# Substitutions in a minibinder against a CENP-V/GFA domain-containing protein

The starting design is a 78-residue minibinder whose two helices, joined by a loop, lie against strands and loops of a CENP-V/GFA domain-containing protein from leotiomyceta. All structures and binding effects described here come from computation rather than measurement.

Target sequence: MAHGSCICGDVKYSFTGEPISQAICHCIPCRKVSGGAFTTNILVQSTSFTLLSGAEKLKTYALKHPAGMTLTYHFCETCGTKIYKEGDADAFKGVFIVQAGTLDSAEGEKEMGLKDVKIGAELWVKERVGWLGEQPGAVQCQEFS

Starting binder sequence: GKRMLKRDIKRLYKLVMKNYKKLLRLQKQHRKAMRRAGGDASDKAARKALRKVKKVAKVHYNLSKQLIDTRIAYHAMS

This is the structural model for those sequences.
Amino acid sequence: MAHGSCICGDVKYSFTGEPISQAICHCIPCRKVSGGAFTTNILVQSTSFTLLSGAEKLKTYALKHPAGMTLTYHFCETCGTKIYKEGDADAFKGVFIVQAGTLDSAEGEKEMGLKDVKIGAELWVKERVGWLGEQPGAVQCQEFS
Amino acid sequence: GKRMLKRDIKRLYKLVMKNYKKLLRLQKQHRKAMRRAGGDASDKAARKALRKVKKVAKVHYNLSKQLIDTRIAYHAMS
Repeated sequence: MAHGSCICGDVKYSFTGEPISQAICHCIPCRKVSGGAFTTNILVQSTSFTLLSGAEKLKTYALKHPAGMTLTYHFCETCGTKIYKEGDADAFKGVFIVQAGTLDSAEGEKEMGLKDVKIGAELWVKERVGWLGEQPGAVQCQEFS
Repeated sequence: GKRMLKRDIKRLYKLVMKNYKKLLRLQKQHRKAMRRAGGDASDKAARKALRKVKKVAKVHYNLSKQLIDTRIAYHAMS
């Protein structure tokens, strides 16, 4: 079980079960979305994800990724926090890509917080900035599609 | 090698799509059963429909994970 929210608190969510995958992405759209050097992504089955409040505050932005997929970002209209994205590529049907920075502190030993994220892969490493190192144990992928 | 992974990706894509379409159909059937039950989650037909959704959701999860793991392996090869 995990819980998360936007910075203003209007949007709240939860997800259950084990994530499908946990990865850092260095692609240019991810840098612009985060405002940093990468995004940290928790892939969950959409049926495991629940908006607890603030669904009416979520807006979307659809982007054609250079790799040919459309990514739809879901963000709080009030504070701009990006909660999750979804892609129309076949690998992402029924999958939500939760932005790990929106996770709230874990309450109890069976809750997942940001400190519990275990990065299994780094994607688009051809775009990793030179002042970052590799995550130990993570599979290094030039792209992802 | 990389050629084998690409074949696996193609096969897994078809399975994910097939099971995702089934999941959407079963979710629609569950919503219909809930409406006929007046929102009563303890209704026998609504519970049966939900069990079918949960079963296919597990299959979709496993296939999605396999596909994503296989794509990661493919893209890790130079």

On the binder's first helix, Tyr13, Met17 and Tyr20 follow the target loop that holds Asp90, Lys93 and Gly94, while Leu23 meets target Thr47. On the second helix, His60 and the backbone of Ala57 hydrogen-bond to target Gln45. Binder Tyr61, Leu67 and Ile68 cover a nonpolar surface that includes target Ile20, Leu43 and Ala91. Farther along, binder Arg71, Ile72 and His75 gather around Phe144 in the target's C-terminal tail.

Each mutant is made from, and compared with, the working design, meaning the best sequence up to that point.

## 1. Gln27Arg/His75Phe

Binder Gln27 only grazes target Thr47. His75 rests on target Cys141, Glu143, Phe144 and Ser145 and hydrogen-bonds to the Ser145 backbone. The mutant gives a predicted gain and becomes the working design.

Arg27 now lies against Thr47, and Phe75 keeps the tail contacts while forming a backbone-to-backbone hydrogen bond with target Gln142. Elsewhere, binder Tyr61 gains a hydrogen bond to the backbone of target Pro19, and Ile68 reaches target Phe92. Longer reach at 27 and a less polar ring at 75 may both help, but their effects cannot be separated.

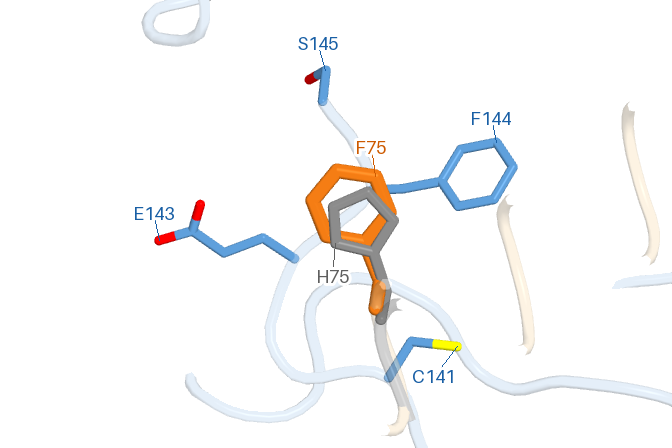
His75Phe, with the old side chain in gray, the new one in orange, and target Cys141, Glu143, Phe144 and Ser145 in blue. In every panel, a dashed line is a polar contact in that particular model; only those that persist from model to model count as bonds in the text.

## 2. Ser64Leu/Arg71Leu

Binder Ser64 makes glancing contact with target Ile20, Lys93 and Val95, and Arg71 lies on target Ala91 and Phe144. The prediction is essentially unchanged, so the working design stays.

Leu64 settles against Ile20 and Val95, but Leu71 retains only Phe144, and binder His60 loses its hydrogen bond to the Lys93 backbone. The added packing may be offset by these losses.

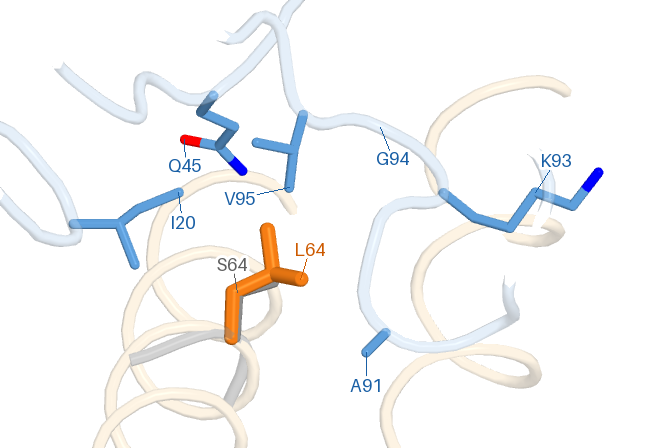
Ser64Leu among target Ile20, Gln45, Lys93 and Val95.

## 3. Tyr13Glu/His60Leu

Binder Tyr13 leans on target Asp90. His60 hydrogen-bonds to target Gln45 and the Lys93 backbone and sits against Gly94. The calculation strongly disfavors the pair, and it is dropped.

No reliable bound arrangement emerges, so there are no new contacts to read. Leucine cannot make histidine's hydrogen bonds, which is a plausible cause, although this mutant does not isolate it.

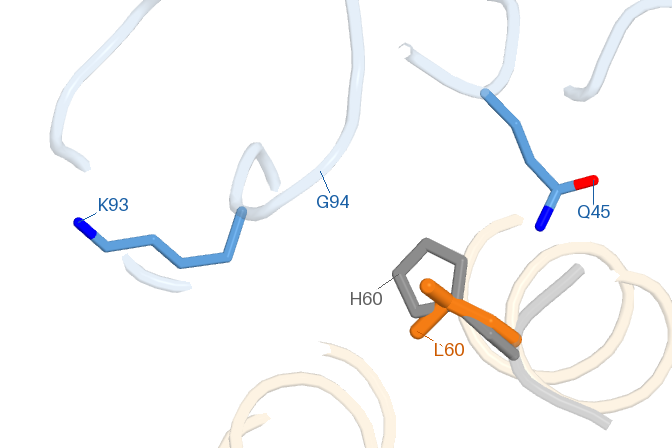
His60Leu overlaid on the working design's pose, with target Gln45, Lys93 and Gly94.

## 4. Ile72Val/Ala76Glu

Binder Ile72 nestles among target Ala121, Val139, Cys141 and Phe144, while Ala76 brushes target Val139, Gln140 and Cys141. The result is a large predicted loss, and neither substitution is kept.

The binder can no longer be placed with confidence. Valine removes just one methyl group, whereas glutamate brings bulk and charge close to a target strand. Ala76Glu is therefore the likelier cause, though it is not tested alone.

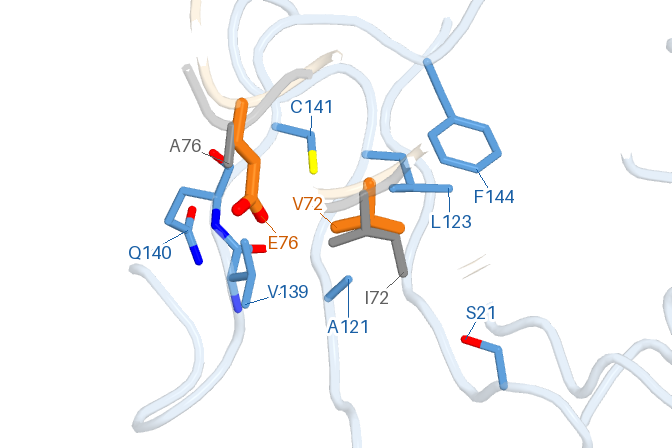
Ile72Val/Ala76Glu overlaid on the working design's pose, near target Ala121, Val139, Gln140, Cys141 and Phe144.

## 5. His60Leu/Ala76Leu

Binder His60 links target Gln45 to the Lys93 backbone, and Ala76 sits at the edge of target Val139, Gln140 and Cys141. With leucine at both positions, the mutant comes out far behind in the prediction and is set aside.

Its binding geometry is uncertain. Both mutants containing His60Leu fare badly, which suggests that the histidine's hydrogen bonds matter, but crowding at position 76 could also contribute.

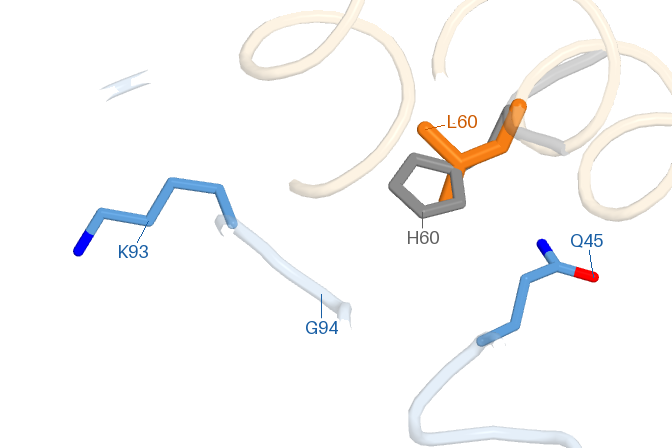
His60Leu superimposed on the working design's pose beside target Gln45, Lys93 and Gly94.

## 6. Arg27Tyr/Arg71Tyr

Binder Arg27 contacts target Thr47, and Arg71 contacts target Ala91 and Phe144. Replacing both with tyrosine leaves the expected affinity about the same, and the arginines stay.

Tyr27 finds no lasting partner, while Tyr71 preserves the contacts with Ala91 and Phe144. Binder Ile68 and Ile72 lose touch with target Phe92 and Cys141, respectively. Neither positive charge appears essential.

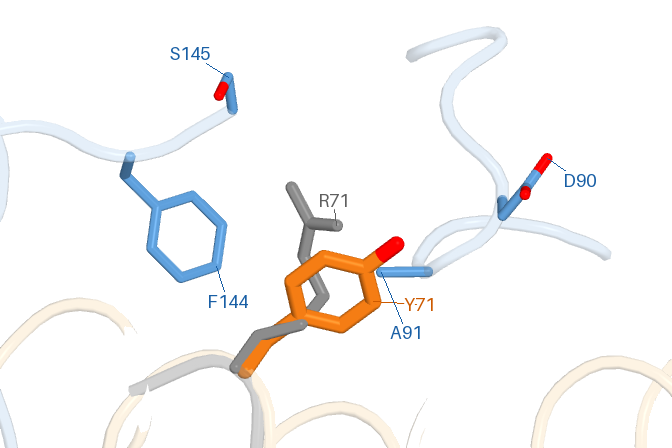
Arg71Tyr with target Asp90, Ala91, Phe144 and Ser145.

## 7. Arg27His/Lys65Tyr

Binder Arg27 rests on target Thr47, whereas Lys65 scarcely reaches target Ile20. These substitutions are expected to reduce affinity sharply and are not carried forward.

The model yields no dependable complex. Because the previous mutant gave up the contact at position 27 with little effect, suspicion falls on Lys65Tyr, despite the lysine's marginal contact.

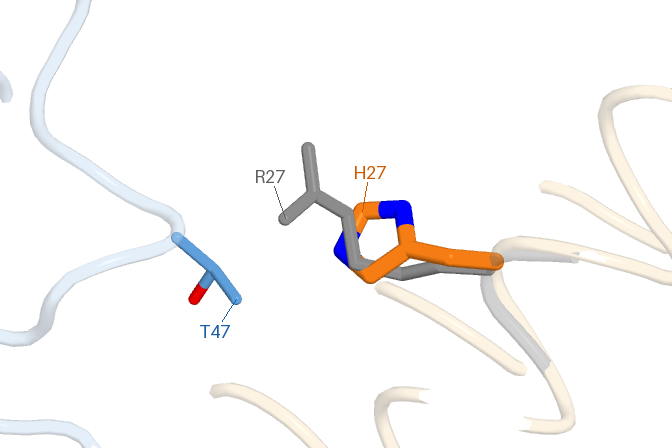
Arg27His overlaid on the working design's pose, next to target Thr47.

## 8. Lys65Gly

Binder Lys65, with its faint contact to target Ile20, is now replaced alone. The predicted loss is large, and lysine is retained.

The binder's position on the target becomes uncertain, an effect that so slight a contact does not explain. Glycine may weaken the helix, but that would not account for the tyrosine mutant. A contribution from lysine's charge, or from its good helix-forming tendency, could fit both.

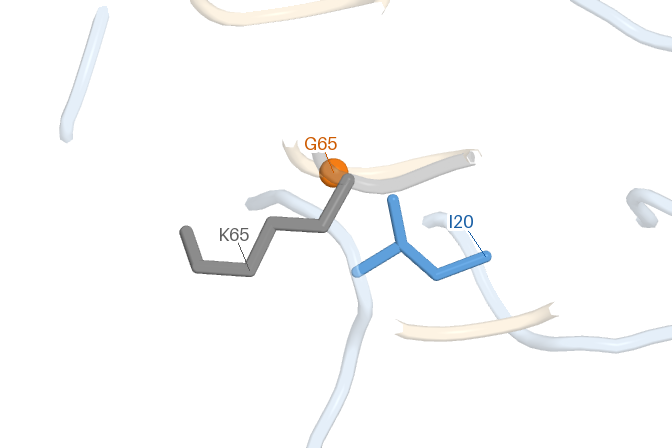
Lys65Gly superimposed on the working design's pose, with target Ile20.

## 9. Met17Arg

Binder Met17 lies against target Lys93. Arginine here is favored by the calculation, and this mutant becomes the working design.

Arg17 contacts target Asp90 instead and forms a salt bridge with it, while binder Ile72 loses its contact with target Cys141. The gain belongs to this single substitution, and probably comes from pairing a long, positive side chain with the loop's carboxylate.

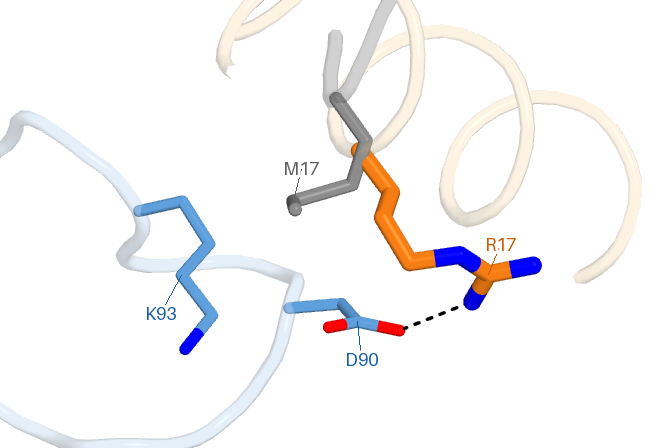
Met17Arg with target Asp90 and Lys93.

## 10. Tyr20Gln

Binder Tyr20 covers target Lys93 and Gly94. The glutamine mutant falls far behind in the prediction, so tyrosine stays.

No trustworthy placement is obtained. A flat ring is well suited to lying over a glycine-containing loop, and glutamine may fit that surface poorly, but one replacement cannot show that a ring is required.

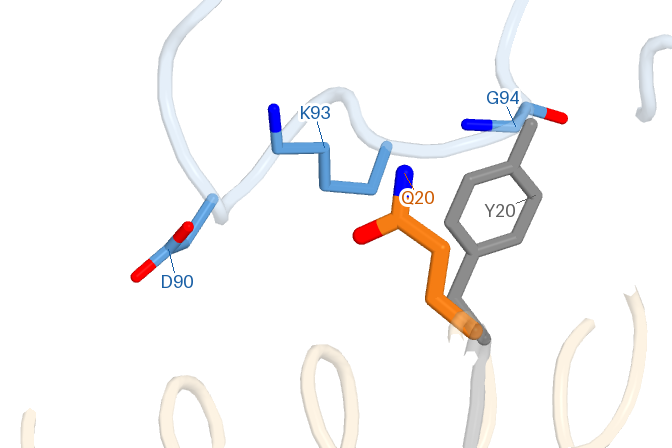
Tyr20Gln overlaid on the working design's pose, near target Asp90, Lys93 and Gly94.

## 11. Arg71Tyr/Phe75Trp

In the current working design, Arg71 touches target Ala91, Phe92 and Phe144 and hydrogen-bonds to the Ser145 backbone. Binder Phe75 lies along target Cys141, Glu143, Phe144 and Ser145. The mutant comes out level in the prediction and is not adopted.

Tyr71 contacts Ala91, Phe144 and Ser145 without the hydrogen bond. Trp75 covers the same tail residues as phenylalanine, with a backbone hydrogen bond to target Gln142. Binder Ile72 regains Cys141 as Ile68 loses Phe92. The larger rings seem to redistribute contacts without net benefit.

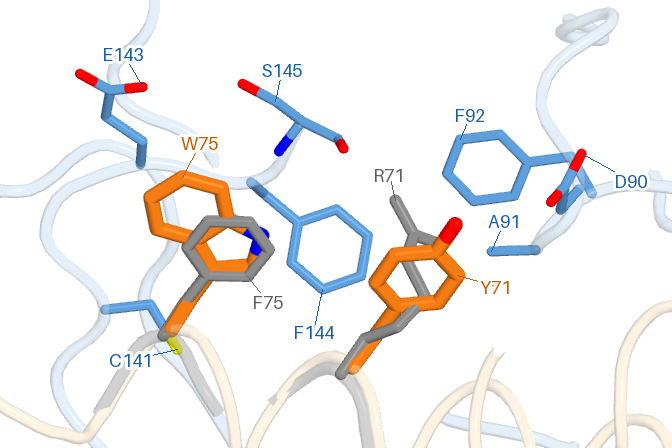
Arg71Tyr/Phe75Trp with target Ala91, Phe92, Cys141, Glu143, Phe144 and Ser145.

## 12. Tyr13Glu/Arg71Met

Binder Tyr13 sits on target Asp90 and Ala91, and Arg71 spans target Ala91, Phe92, Phe144 and the Ser145 backbone. The pair is expected to enhance affinity, and both substitutions enter the working design.

Met71 keeps Ala91 and Phe144. Glu13 still touches Asp90, placing like charges close together, and binder Ile68 loses target Ile20. These contacts do not readily explain the gain. Flexible, uncharged methionine may suit the nonpolar patch, or Glu13 may steady the helix by pairing with binder Arg17, but neither substitution is isolated. The result also points further toward His60Leu as the problem in mutant 3.

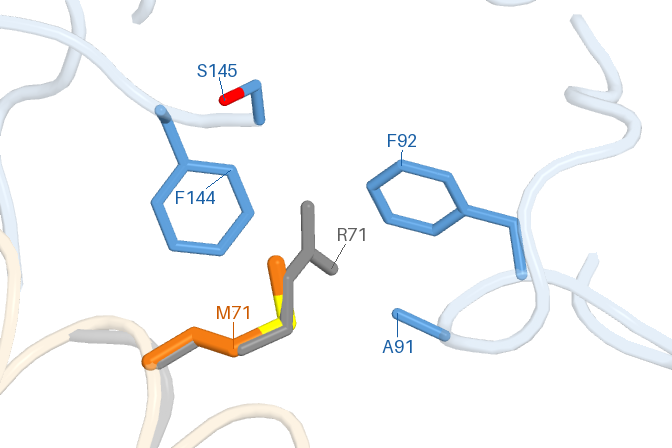
Arg71Met beside target Ala91, Phe92, Phe144 and Ser145.

## 13. His60Ser/Phe75Lys

Binder His60 hydrogen-bonds to target Gln45 and the Lys93 backbone, and Phe75 lines the target's tail. The calculation disfavors this mutant, and it is discarded.

Ser60 hardly reaches Gln45. Lys75 retains target Cys141, Phe144 and Ser145 but loses Glu143 and the backbone bond to Gln142. Binder Leu23 gains target Thr47, and Tyr61 bonds to the backbone of target Glu18, evidently without compensating. Serine is probably too short to stand in for histidine, though losing the ring at 75 may share the blame.

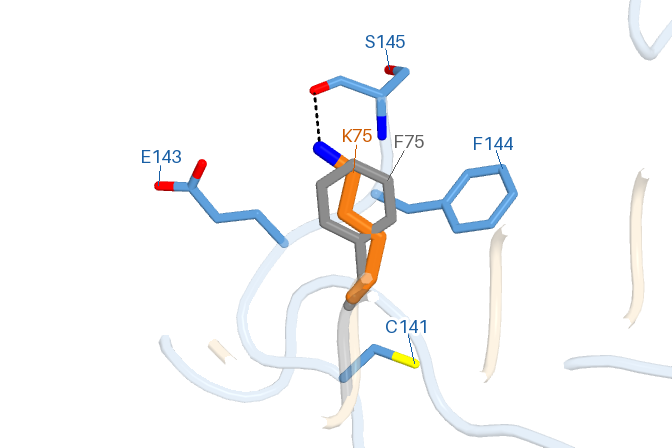
Phe75Lys against target Cys141, Glu143, Phe144 and Ser145.

## 14. Ile72Ala

Binder Ile72 fills the space between target Ala121, Val139, Cys141 and Phe144. Trimming it to alanine makes no appreciable predicted difference, and the working design keeps isoleucine.

Ala72 only skims Val139, Cys141 and Phe144, so this packing apparently contributes less than its extent suggests. That strengthens the inference that Ala76Glu drives the loss in mutant 4.

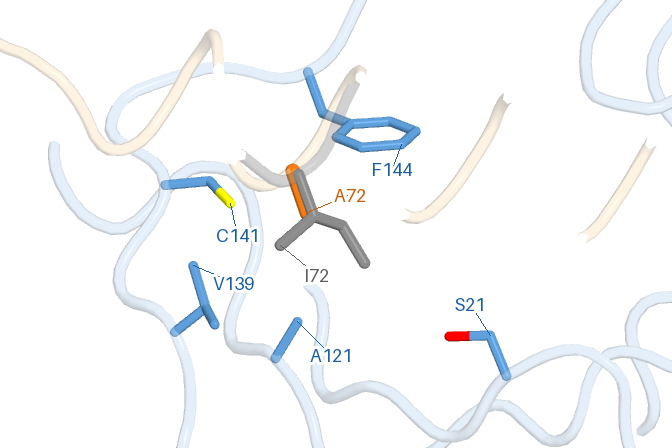
Ile72Ala among target Ser21, Ala121, Val139, Cys141 and Phe144.

## 15. Glu13Leu/Lys65Thr

Binder Glu13 abuts the like-charged target Asp90, and Lys65 lightly touches target Ile20. A large predicted loss follows, and the pair is rejected.

The complex is too uncertain for its contacts to be interpreted. Any relief of repulsion at position 13 appears to be outweighed. The result matches the earlier replacements of Lys65, although a cost from Glu13Leu cannot be excluded.

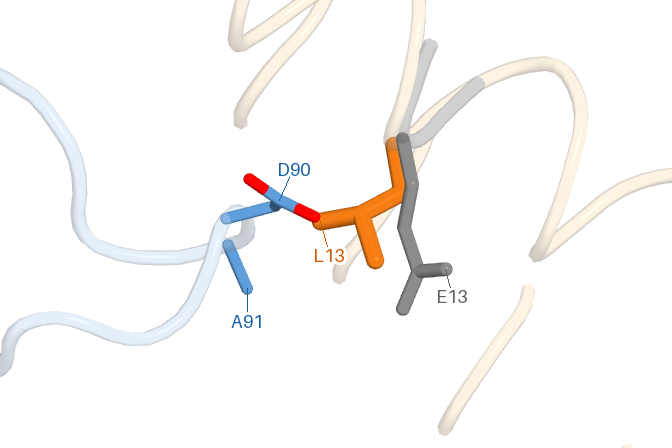
Glu13Leu overlaid on the working design's pose, with target Asp90 and Ala91.

## 16. Asp8Arg

Binder Asp8, early in the first helix, has no persistent contact with the target. Reversing its charge is neutral in the calculation, and aspartate stays.

Arg8 does not engage the target either. Added positive charge seems to offer little at a position with no partner in reach.

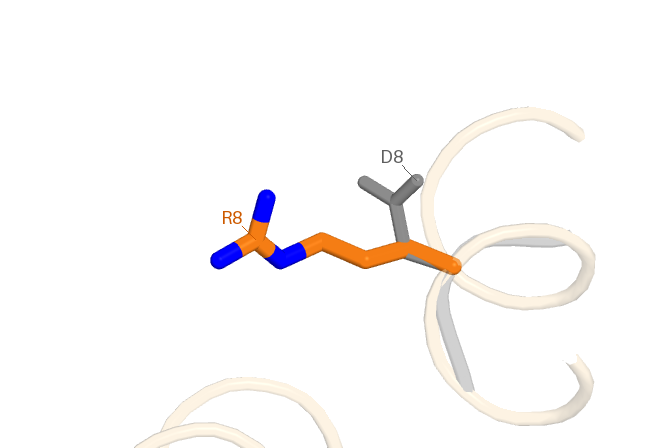
Asp8Arg, with no target residue near enough to be drawn.

## 17. Ala41Pro/Phe75Tyr

Ala41 lies in the binder's connecting loop, off the interface, and Phe75 rests on target Cys141, Glu143, Phe144 and Ser145. Predicted affinity holds steady, and neither substitution is taken up.

Pro41 likewise has no stable partner. Tyr75 reproduces the phenylalanine's contacts, including the backbone bond to target Gln142, which suggests that the added hydroxyl contributes little.

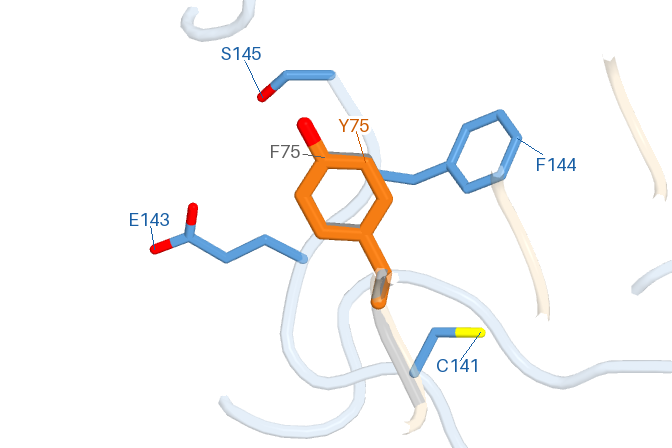
Phe75Tyr with target Cys141, Glu143, Phe144 and Ser145.

## 18. Ala57Ser/Lys65Trp

The backbone of binder Ala57 hydrogen-bonds to target Gln45, and Lys65 sits at the fringe of target Ile20. This mutant is heavily disfavored by the calculation, leaving the working design unchanged.

No well-defined binding mode is found. Serine can in principle keep a backbone hydrogen bond, so removal of Lys65 is again the more likely cause, for reasons the contacts do not reveal.

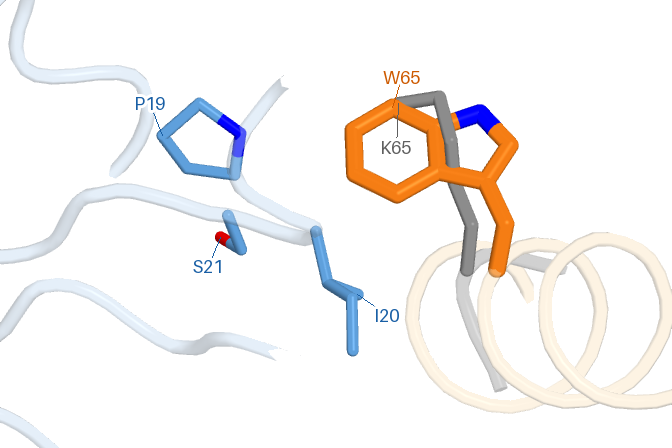
Lys65Trp superimposed on the working design's pose, near target Pro19, Ile20 and Ser21.

## 19. Tyr20Asn/Phe75Tyr

Binder Tyr20 lies over target Lys93 and Gly94, and Phe75 runs along the target's tail. The mutant roughly ties with the working design in the prediction and does not replace it.

Asn20 keeps only Lys93, Tyr75 preserves the tail contacts, and binder Leu23 picks up target Thr47. A ring at position 20 thus appears dispensable in this setting. The contacts do not explain why asparagine is tolerated when glutamine is not, and the two mutants also differ at positions 13, 71 and 75.

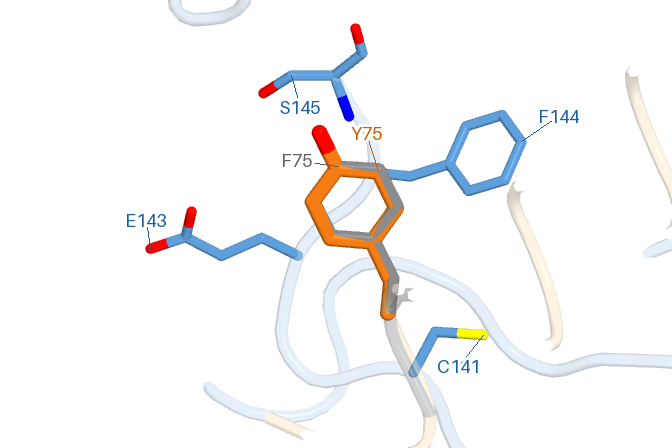
Phe75Tyr alongside target Cys141, Glu143, Phe144 and Ser145.

## The final design and what the target favors

The best design overall is mutant 12, which carries Tyr13Glu/Met17Arg/Gln27Arg/Arg71Met/His75Phe. It comes out far ahead of the starting design in the prediction, and its interface is modelled with confidence.

Final binder sequence: GKRMLKRDIKRLEKLVRKNYKKLLRLRKQHRKAMRRAGGDASDKAARKALRKVKKVAKVHYNLSKQLIDTMIAYFAMS

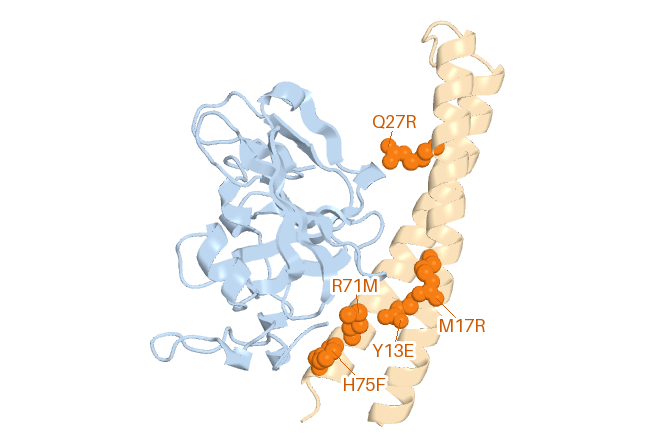
The final complex, with the target in pale blue, the binder in pale orange, and side chains that differ from the start as orange spheres.

On the binder's first helix, the predictions favor arginine at 17 to pair with target Asp90, the only gain traced to a single substitution. Tyrosine at 20 covers target Lys93 and Gly94, with asparagine tolerated in one setting. Binder Glu13 and Arg27 each belong to a favored pair, but their individual worth is unknown.

On the second helix, the predictions favor histidine at 60, bridging target Gln45 and the Lys93 backbone. They also favor an aromatic ring at 75 against the target's tail, where phenylalanine, tyrosine and tryptophan appear comparable. Position 71 suits a side chain that reaches target Ala91 and Phe144, such as methionine, and needs no charge. Position 72 can be as small as alanine. Binder Tyr61 and Leu67 also line the interface but are untested.

The calculations argue against replacing binder Lys65, since every mutant lacking it suffers a large predicted loss despite its minimal contact. Glutamine at 20 is also disfavored. On the less direct evidence of paired substitutions, so are leucine or serine at 60 and a larger or charged side chain in place of Ala76.